# Substitutions in a helical minibinder against a Bacteroidota cation-binding protein

A tryptophan on one of the target's helices is the most distinctive residue of this site, where it lies among leucines, a histidine and many lysines and arginines. The target is a cation-binding protein from Bacteroidota, and the binder is a helical miniprotein of 77 residues. All structures and binding changes described here come from computation, not from laboratory measurement.

Target sequence: MAIKRNPSLQEYSKDHHQALLLCWKIQVGFSKGIAAERIKAYSDWFYENHILEHFQLEEKYMFPVLGNENKLVIQALEEHKILLALFTDTTQIETSLKQIQTLLKSHIRFEEQILFNEIQNAATPEELEKIAQFHSDKKYKDNLNDVFWR

Starting binder sequence: MPSRARRRILRLLRMARRIRRRQRRAGGGDAEEIAEELEELVELREEFLEDDELYKNLTDEEYELYEEFRDVFWDII

Structure prediction before any mutation:
């Protein structure tokens, strides 16, 4: 049964769309034999400009709706921790990029299909207002300096 | 009369299902043709989601259809 995304969470779901595109770009880059350093440069830009803030907003405004002892929040926090370590790894670039692709995809699926549904059902109107208030309204602008996935 | 949103989502869903069928065939399909079709699908999905007024105003039924597309998309990407 599909559950409509609450308007207060829609911008966070749009962030997830761009993260799925990152996963696809990584996959395509490797399938085309693109040097891992080029893929890493894009991944670093995406981490610094989108992923870090996205995770921080979730941790500050969304996860507290369910609380830190909630098992879904514990899972999300652990996956955030692992992903941030992968994004910042400079020693095993190819391995880390492939692990990002797999884990970030499954993490987004978990959030969209399970966690966000639970959060929007439990949140008070005041919590929903805070969640929406602190997300930027600006439109996503992709980094087109090296479009290796084309 | 289906809305513009519904028509765009149905196009996305049909493309995604076709790609999934090609990926699942025994012996595989033409890998390069499948990759080109997937790239086109990703671009169309991006265009749909960049239309903020359209996405934010999806009816419940349109959102259910979008969720169906998203499930298939997750299988093929």
């Amino acid at each position: 049964m599909a559950i409509k995304r609450n308007p207060s969470l829609q911008e966070y779901s749009k962030d997830h769309h761009q993260a799925l595109l990152l996963c696809w770009k990584i996959q395509v880059g490797f399938s085309k034999g693109i040097a891992a350093e080029r893929i890493k440069a894009y991944s670093d830009w995406f981490y610094e400009n989108h992923i870090l803030e996205h995770f921080q907003l979730e941790e500050k405004y969304m996860f507290p709706v369910l609380g830190n002892e909630n098992k879904l929040v514990i899972q999300a926090l652990e996956e955030h921790k692992i992903l941030l370590a992968l994004f910042t790894d400079t020693t095993q670039i190819e391995t880390s990029l492939k692990q990002i692709q797999t884990l970030l995809k499954s993490h987004i699926r978990f959030e969209e299909q399970i966690l966000f549904n639970e959060i929007q059902n439990a949140a008070t109107p005041e919590e929903l207002e805070k969640i929406a208030q602190f997300h930027s309204d600006k439109k996503y602008k992709d980094n087109l300096n090296d479009v290796f996935w084309r | 009369m289906p809305s513009r949103a519904r028509r765009r989502i149905l196009r996305l869903l049909r493309m995604a299902r076709r790609i999934r069928r090609r990926q699942r065939r025994a012996g595989g399909g033409d890998a390069e043709e499948i990759a080109e079709e997937l790239e086109e699908l990703v671009e169309l999905r991006e265009e749909f989601l960049e239309d903020d007024e359209l996405y934010k105003n999806l009816t419940d039924e349109e959102y259910e259809l979008y969720e169906e597309f998203r499930d298939v998309f997750w299988d093929i990407i």

In the starting model, Leu38 and Glu39 of binder helix 2 rest against that tryptophan, Trp24. Further along the same helix, Val42 meets target Leu21, while Arg45 and Leu49 meet target His17. Binder helix 4 runs from the target's N-terminus to a patch around target Leu20 and Arg109. Each design is built on the best one so far, called the reference, and compared with it.

## Binder helices 3 and 4 and the adjoining face of helix 2

In the predictions, Y55N+E64D appears to be neutral. Binder position 55, in helix 3, makes no lasting contact with the target as either Tyr or Asn. In helix 4, the shorter Asp64 gives up the contact that Glu64 makes with target Ala2, while elsewhere binder Glu39 picks up target Arg150. Little seems to depend on either substituted side chain in this pose, and the starting binder remains the reference.

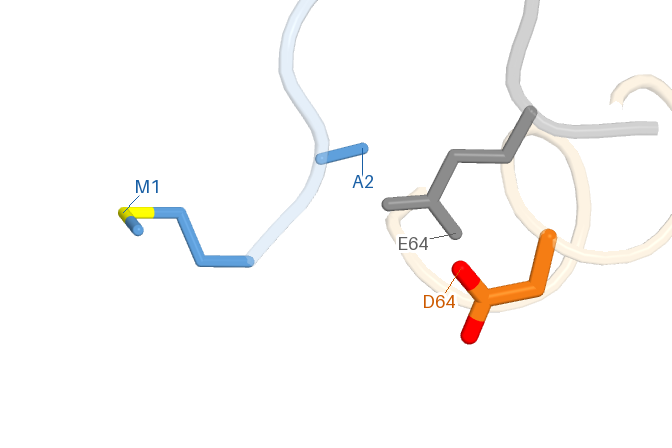
E64D beside target Met1 and Ala2, with the old side chain in gray, the new one in orange and target residues in blue. Dashes in these pictures mark polar contacts in a single prediction; some don't hold up in repeat predictions, and the text doesn't count them.

The W74Y change seems to do nothing for modelled binding. Trp74, near the end of binder helix 4, lies against target Leu20, Lys105, Ile108 and Arg109 and forms a backbone hydrogen bond to Lys105. Tyr74 keeps Leu20 and Arg109 and adds Gln113, but loses the other contacts. The patch apparently accepts a smaller ring without rewarding it, so the reference is unchanged.

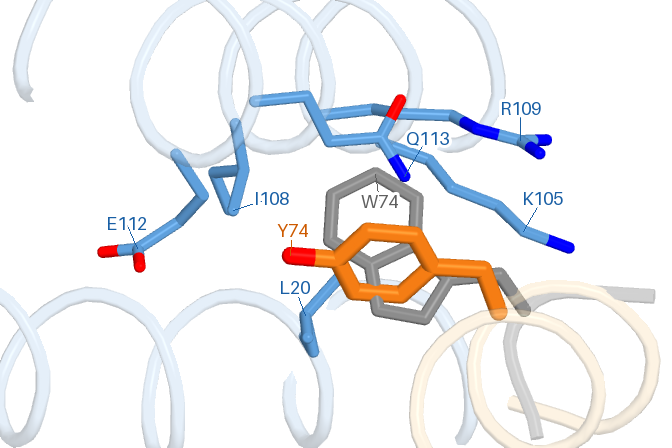
W74Y among target Leu20, Lys105, Ile108, Arg109 and Gln113.

Introducing R45M+Y63F gives a large improvement in predicted binding. In binder helix 2, Met45 gives up the hydrogen bond from Arg45 to target His17 but packs against both His17 and Leu21. In helix 4, Phe63 lies against target Arg5 and Gln10, whereas Tyr63 lies against Ile3 and Lys4. The binder settles into a different position, shedding several contacts at the target's N-terminus and forming a salt bridge from binder Glu46 to target Lys25.

Removing a positive charge opposite a basic surface and placing a nonpolar side chain beside a leucine are both plausible benefits, but the contributions of the two substitutions cannot be separated. The pair is carried forward in the new reference.

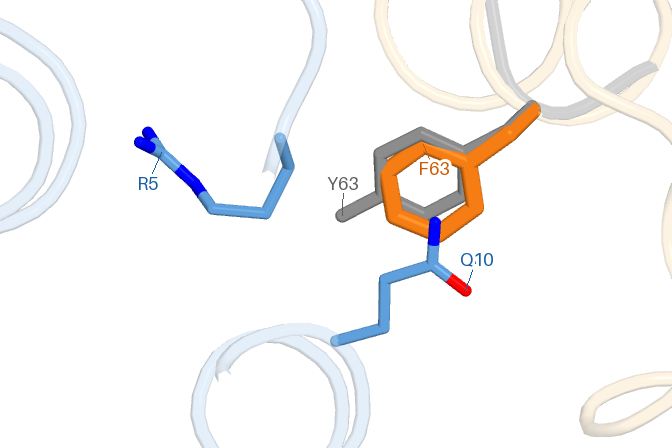
Y63F with target Arg5 and Gln10, the old binder being laid onto the new pose.

The predicted binding call for Y55F is a loss. In the shifted pose, binder Tyr55 has joined the interface, hydrogen bonding to the backbone of target Gln10 and Lys14 and packing against Gln10, Glu11 and Lys14. Phe55 lacks the hydroxyl and retains only the packing on Lys14. The hydroxyl probably anchors the ring, a role it does not have in the starting pose, where Asn is tolerated. Tyr55 stays.

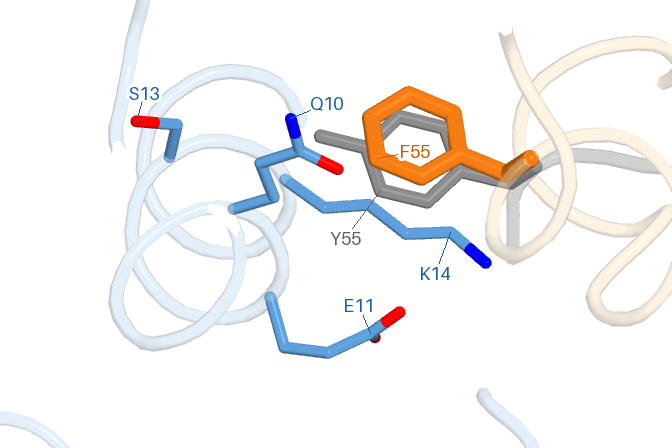
Y55F beside target Gln10, Glu11, Ser13 and Lys14.

W74M is predicted to strengthen binding to the target. Met74 holds on to target Leu20 and Arg109 and gives up the packing of Trp74 on Lys105 and Ile108. Its backbone hydrogen bonds to Lys105, an interaction also seen with Trp74 in the starting pose, and neighbouring binder Asp75 gains a salt bridge to Arg109. A flexible side chain may let this end of the helix settle better than either ring does, although Tyr was tested only in the earlier pose. Met74 enters the reference.

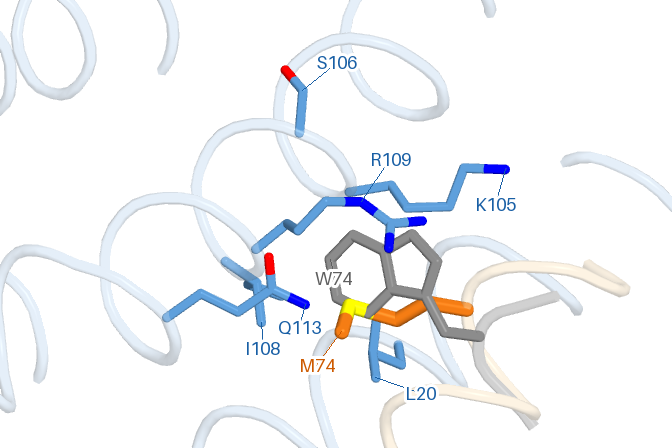
W74M among target Leu20, Lys105, Ile108 and Arg109.

According to the models, F63D appears to compromise binding. Binder Phe63 covers target Arg5 and Gln10, whereas Asp63 touches only Lys4, and binder Leu49 also loses its contact with target Lys14. An acid might look well suited to these basic neighbours, but no salt bridge forms at position 63. The ring's packing surface is probably worth more here than a charge, and Phe63 is retained.

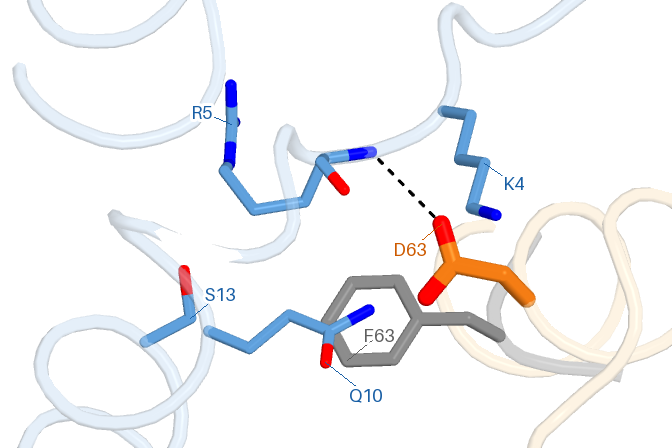
F63D near target Lys4, Arg5, Gln10 and Ser13.

## Charged positions and the surface around target His17

The D52N+E64I change seems to make no difference to predicted binding. In binder helix 3, the salt bridge from Asp52 to target Lys14 becomes a hydrogen bond from Asn52, which also touches target Lys139. In helix 4, Ile64 packs on target Lys4, whereas Glu64 only grazes Ala2. Binder Tyr66 loses a hydrogen bond to target His17. These small gains and losses may cancel, and neither substitution is kept.

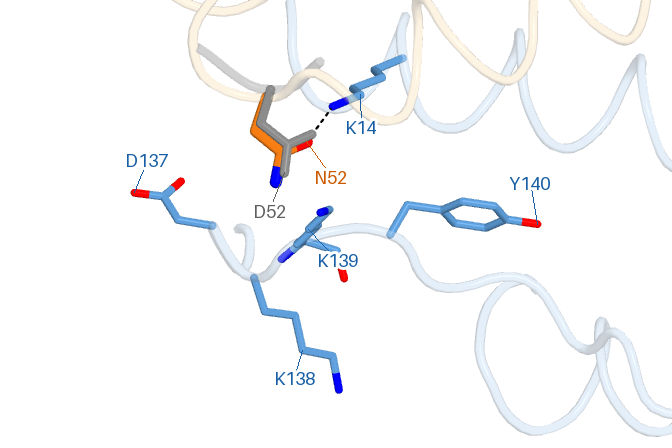
D52N with target Lys14 and the loop from Asp137 to Tyr140.

Introducing R70L gives no shift in computed binding. Arg70, in binder helix 4, packs against target His17, Leu20 and Glu112 and forms a salt bridge with Glu112, but it also sits close to the like charge of target Arg5. Leu70 keeps only His17, and binder Glu67 replaces Tyr66 as a hydrogen-bonding partner of that histidine. Relief of the repulsion may offset the lost salt bridge. The reference keeps Arg70.

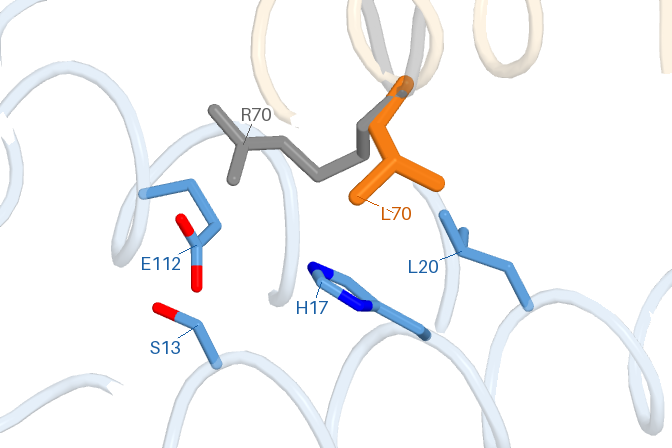
R70L with target Ser13, His17, Leu20 and Glu112.

For E46I, the predicted effect on binding is a loss. Glu46, in binder helix 2, touches target Leu21 and pairs with Lys25, although it also lies near the negative charge of target Asp142. Ile46 preserves the Leu21 contact and removes both charge interactions. The salt bridge therefore seems to outweigh the repulsion, and Glu46 stays.

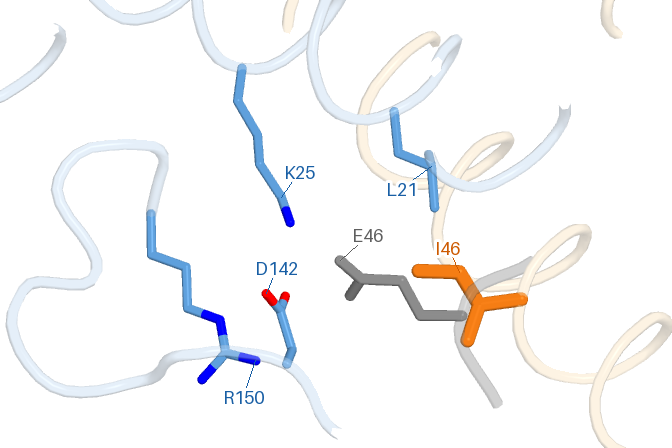
E46I with target Leu21, Lys25, Asp142 and Arg150.

L49Y is expected to leave binding to the target unchanged. Leu49, in binder helix 2, packs on target Lys14 and His17 and forms a backbone hydrogen bond to Lys14, whereas Tyr49 contacts only His17. The binder moves, so that its Glu46 trades the salt bridge with target Lys25 for a hydrogen bond to His17, and its Phe63 gains target Ile3 and Lys4. The larger ring seems to yield an alternative fit of similar quality and is not adopted.

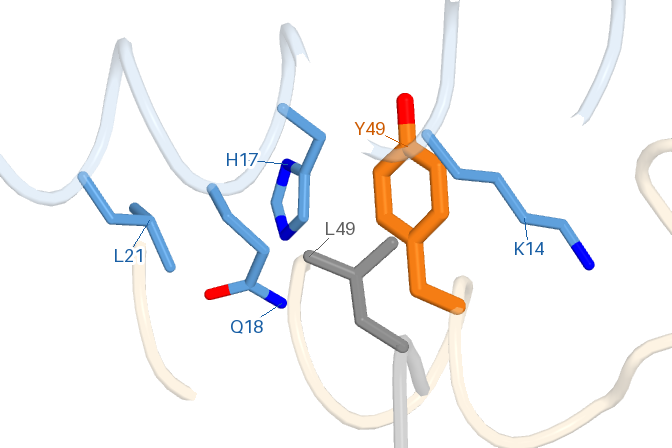
L49Y with target Lys14, His17, Gln18 and Leu21.

In the predictions, D60Y appears to weaken binding. Asp60, early in binder helix 4, both touches target Lys4 and forms a salt bridge with it. Tyr60 keeps the packing but cannot supply the charge, and the more distant salt bridge between binder Glu46 and target Lys25 also disappears. Lost charge pairing is the likely cost, and Asp60 is retained.

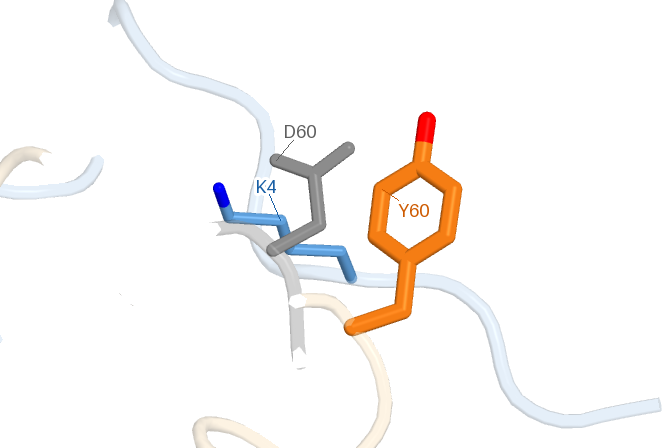
D60Y beside target Lys4.

The R70M change seems to have no effect on modelled binding. Binder Met70 packs on target His17 and Leu20, as Arg70 does, but loses both the attraction to Glu112 and the repulsion from Arg5. Together with the Leu variant, this suggests that the positive charge brings little net benefit at this position. The reference again stays as it is.

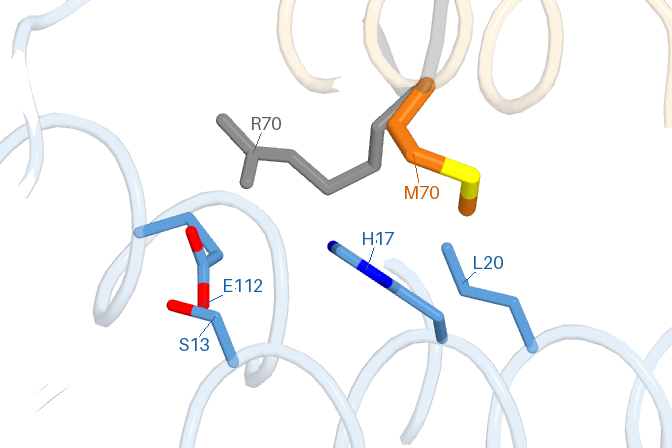
R70M with target Ser13, His17, Leu20 and Glu112.

## The target's C-terminal loops and the region around its Trp24

Introducing D52H gives an improvement in predicted binding. Binder His52 abandons the salt bridge from Asp52 to target Lys14 and instead packs on Lys139 and hydrogen bonds to the backbone of Tyr140, both in a target loop. Binder Leu49 leaves Lys14 and joins Glu50 against Tyr140, while binder Tyr55 gains a backbone hydrogen bond to Lys14. Asn52, tested alongside E64I, also reaches Lys139 but does not engage Tyr140, so the gain probably comes from fuller contact with this loop. His52 becomes part of the reference.

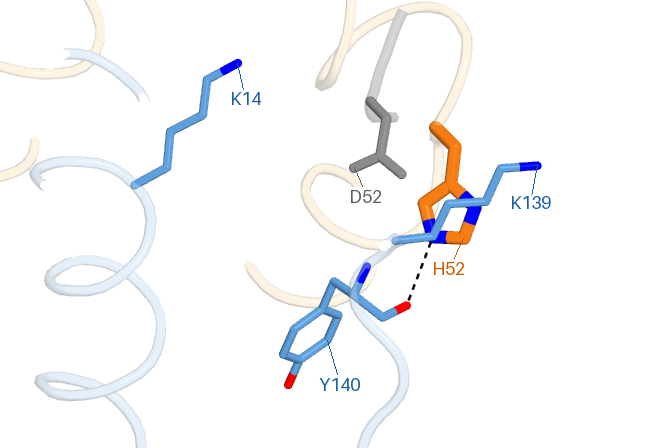
D52H with target Lys14, Lys139 and Tyr140.

The modelled binding call for E50W+F63W is a loss. In binder helix 2, Trp50 extends the contact of Glu50 with target Tyr140 to Lys141 and Asp142. In helix 4, Trp63 adds target His17 to the partners of Phe63, now Arg5, Gln10, Ser13 and Lys14. However, binder Leu49 moves from Tyr140 to His17, and hydrogen bonds from binder Asp60 to target Gln10 and from binder Glu64 to the target Arg5 backbone are lost. The added bulk may displace useful neighbours, though neither tryptophan can be blamed alone. Both are discarded.

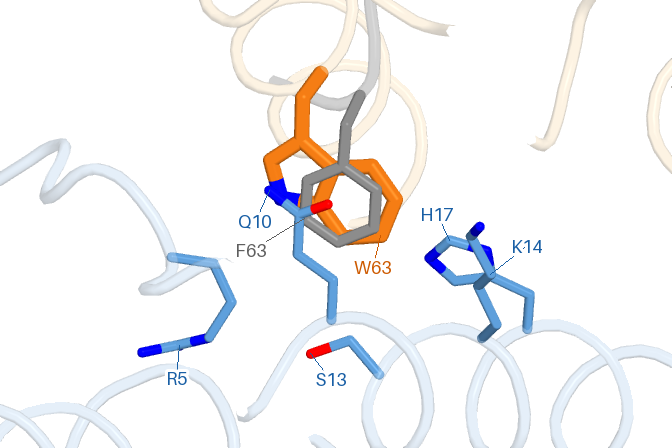
F63W among target Arg5, Gln10, Ser13, Lys14 and His17.

V42L+E46I is predicted to weaken binding to the target sharply. In binder helix 2, Leu42 touches the same target residues as Val42, Leu21 and Trp24. Ile46 packs on Leu21 but forfeits the salt bridges that Glu46 now makes with target Lys25 and Arg150. The binder shifts, its Leu49 leaves target Tyr140, and its Tyr55 loses hydrogen bonds to target Lys14 and His17. E46I alone is unfavourable in an earlier reference and probably contributes here, while the share due to V42L is unknown. The reference is unchanged.

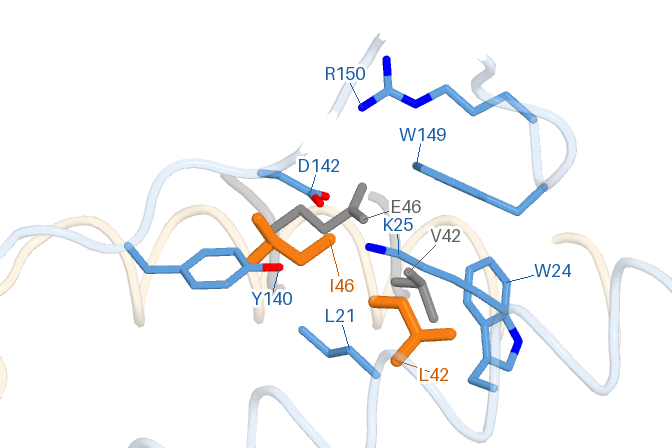
V42L+E46I with target Leu21, Trp24, Lys25, Tyr140 and Arg150.

According to the models, E39K appears to be neutral. Glu39, in binder helix 2, lies on target Trp24 and forms a salt bridge with Lys32. Lys39 loses that pairing but still lies on Trp24 and also touches target Arg150. Packing by the long side chain may matter more here than the sign of its charge. Glu39 stays.

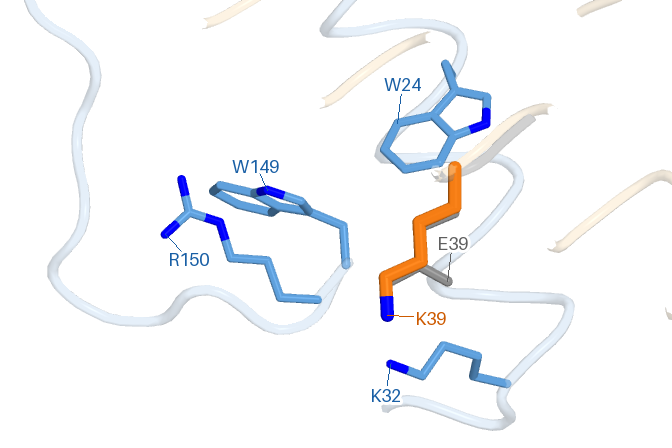
E39K with target Trp24, Lys32, Trp149 and Arg150.

The E46V+L49F change seems to hurt predicted binding severely. Binder Val46 scarcely reaches target Leu21 and cannot replace the salt bridges to Lys25 and Arg150. Binder Phe49 lies on target His17, whereas Leu49 lies on Tyr140, and binder Glu50 loses Tyr140 as well. The result fits the other replacements of Glu46, although detachment from the target loop may add to the cost, and L49F is not tested alone. Neither substitution is carried forward.

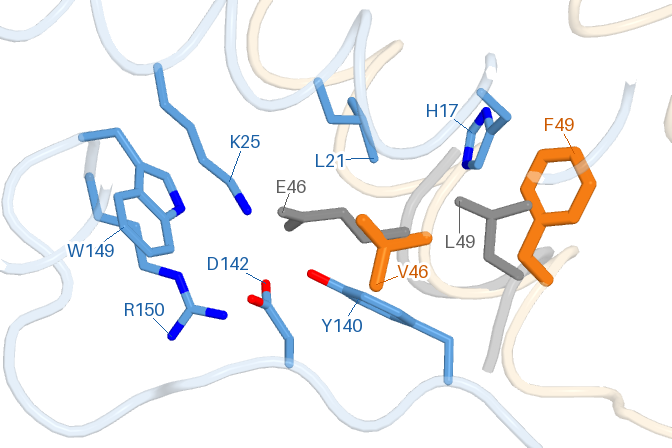
E46V+L49F with target His17, Leu21, Lys25, Tyr140 and Arg150.

## The complete interface

The best design overall carries R45M+D52H+Y63F+W74M. Its predicted binding is far better than that of the starting binder, and its interface is modelled with confidence.

Final binder sequence: MPSRARRRILRLLRMARRIRRRQRRAGGGDAEEIAEELEELVELMEEFLEDHELYKNLTDEEFELYEEFRDVFMDII

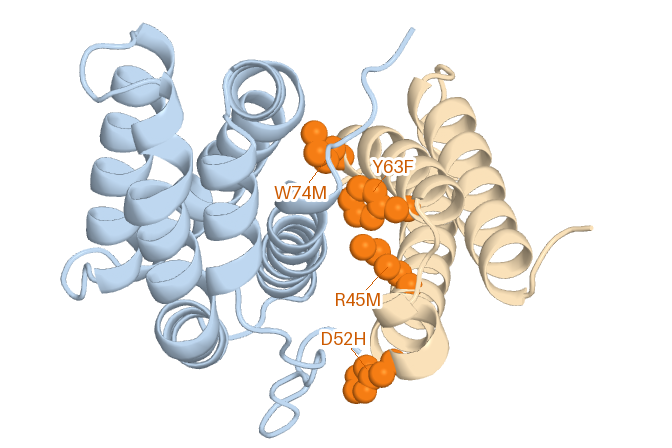
The final complex, with the target in pale blue, the binder in pale orange and the side chains that differ from the start as orange spheres.

## What the target wants from a binder

The predictions favor nonpolar packing along target Leu20, Leu21 and Trp24, supplied by binder Leu38, Val42, Met45, Phe73, Met74 and Ile77. Flexible Met is preferred to Trp at position 74. Phe63 suits the stretch from target Arg5 to Lys14 better than Asp does, although its benefit over Tyr is seen only together with Met45.

Around this core, the models favor acids that pair with the target's basic residues, most clearly Glu46 with Lys25 and Arg150, and Asp60 with Lys4. They also favor the hydroxyl-bearing ring of Tyr55 near target Lys14 and His17, and a His at position 52 that reaches the backbone of target Tyr140 while binder Leu49 and Glu50 pack on that residue. Binder positions 39 and 70 tolerate the charge changes tested, as does position 64 within a paired substitution.

The predictions argue against hydrophobic replacements for the acids at positions 46 and 60, against removing the Tyr55 hydroxyl, and against placing tryptophans at positions 50 and 63 together. Larger side chains can touch more of this target and still lower predicted binding when neighbouring interactions are lost.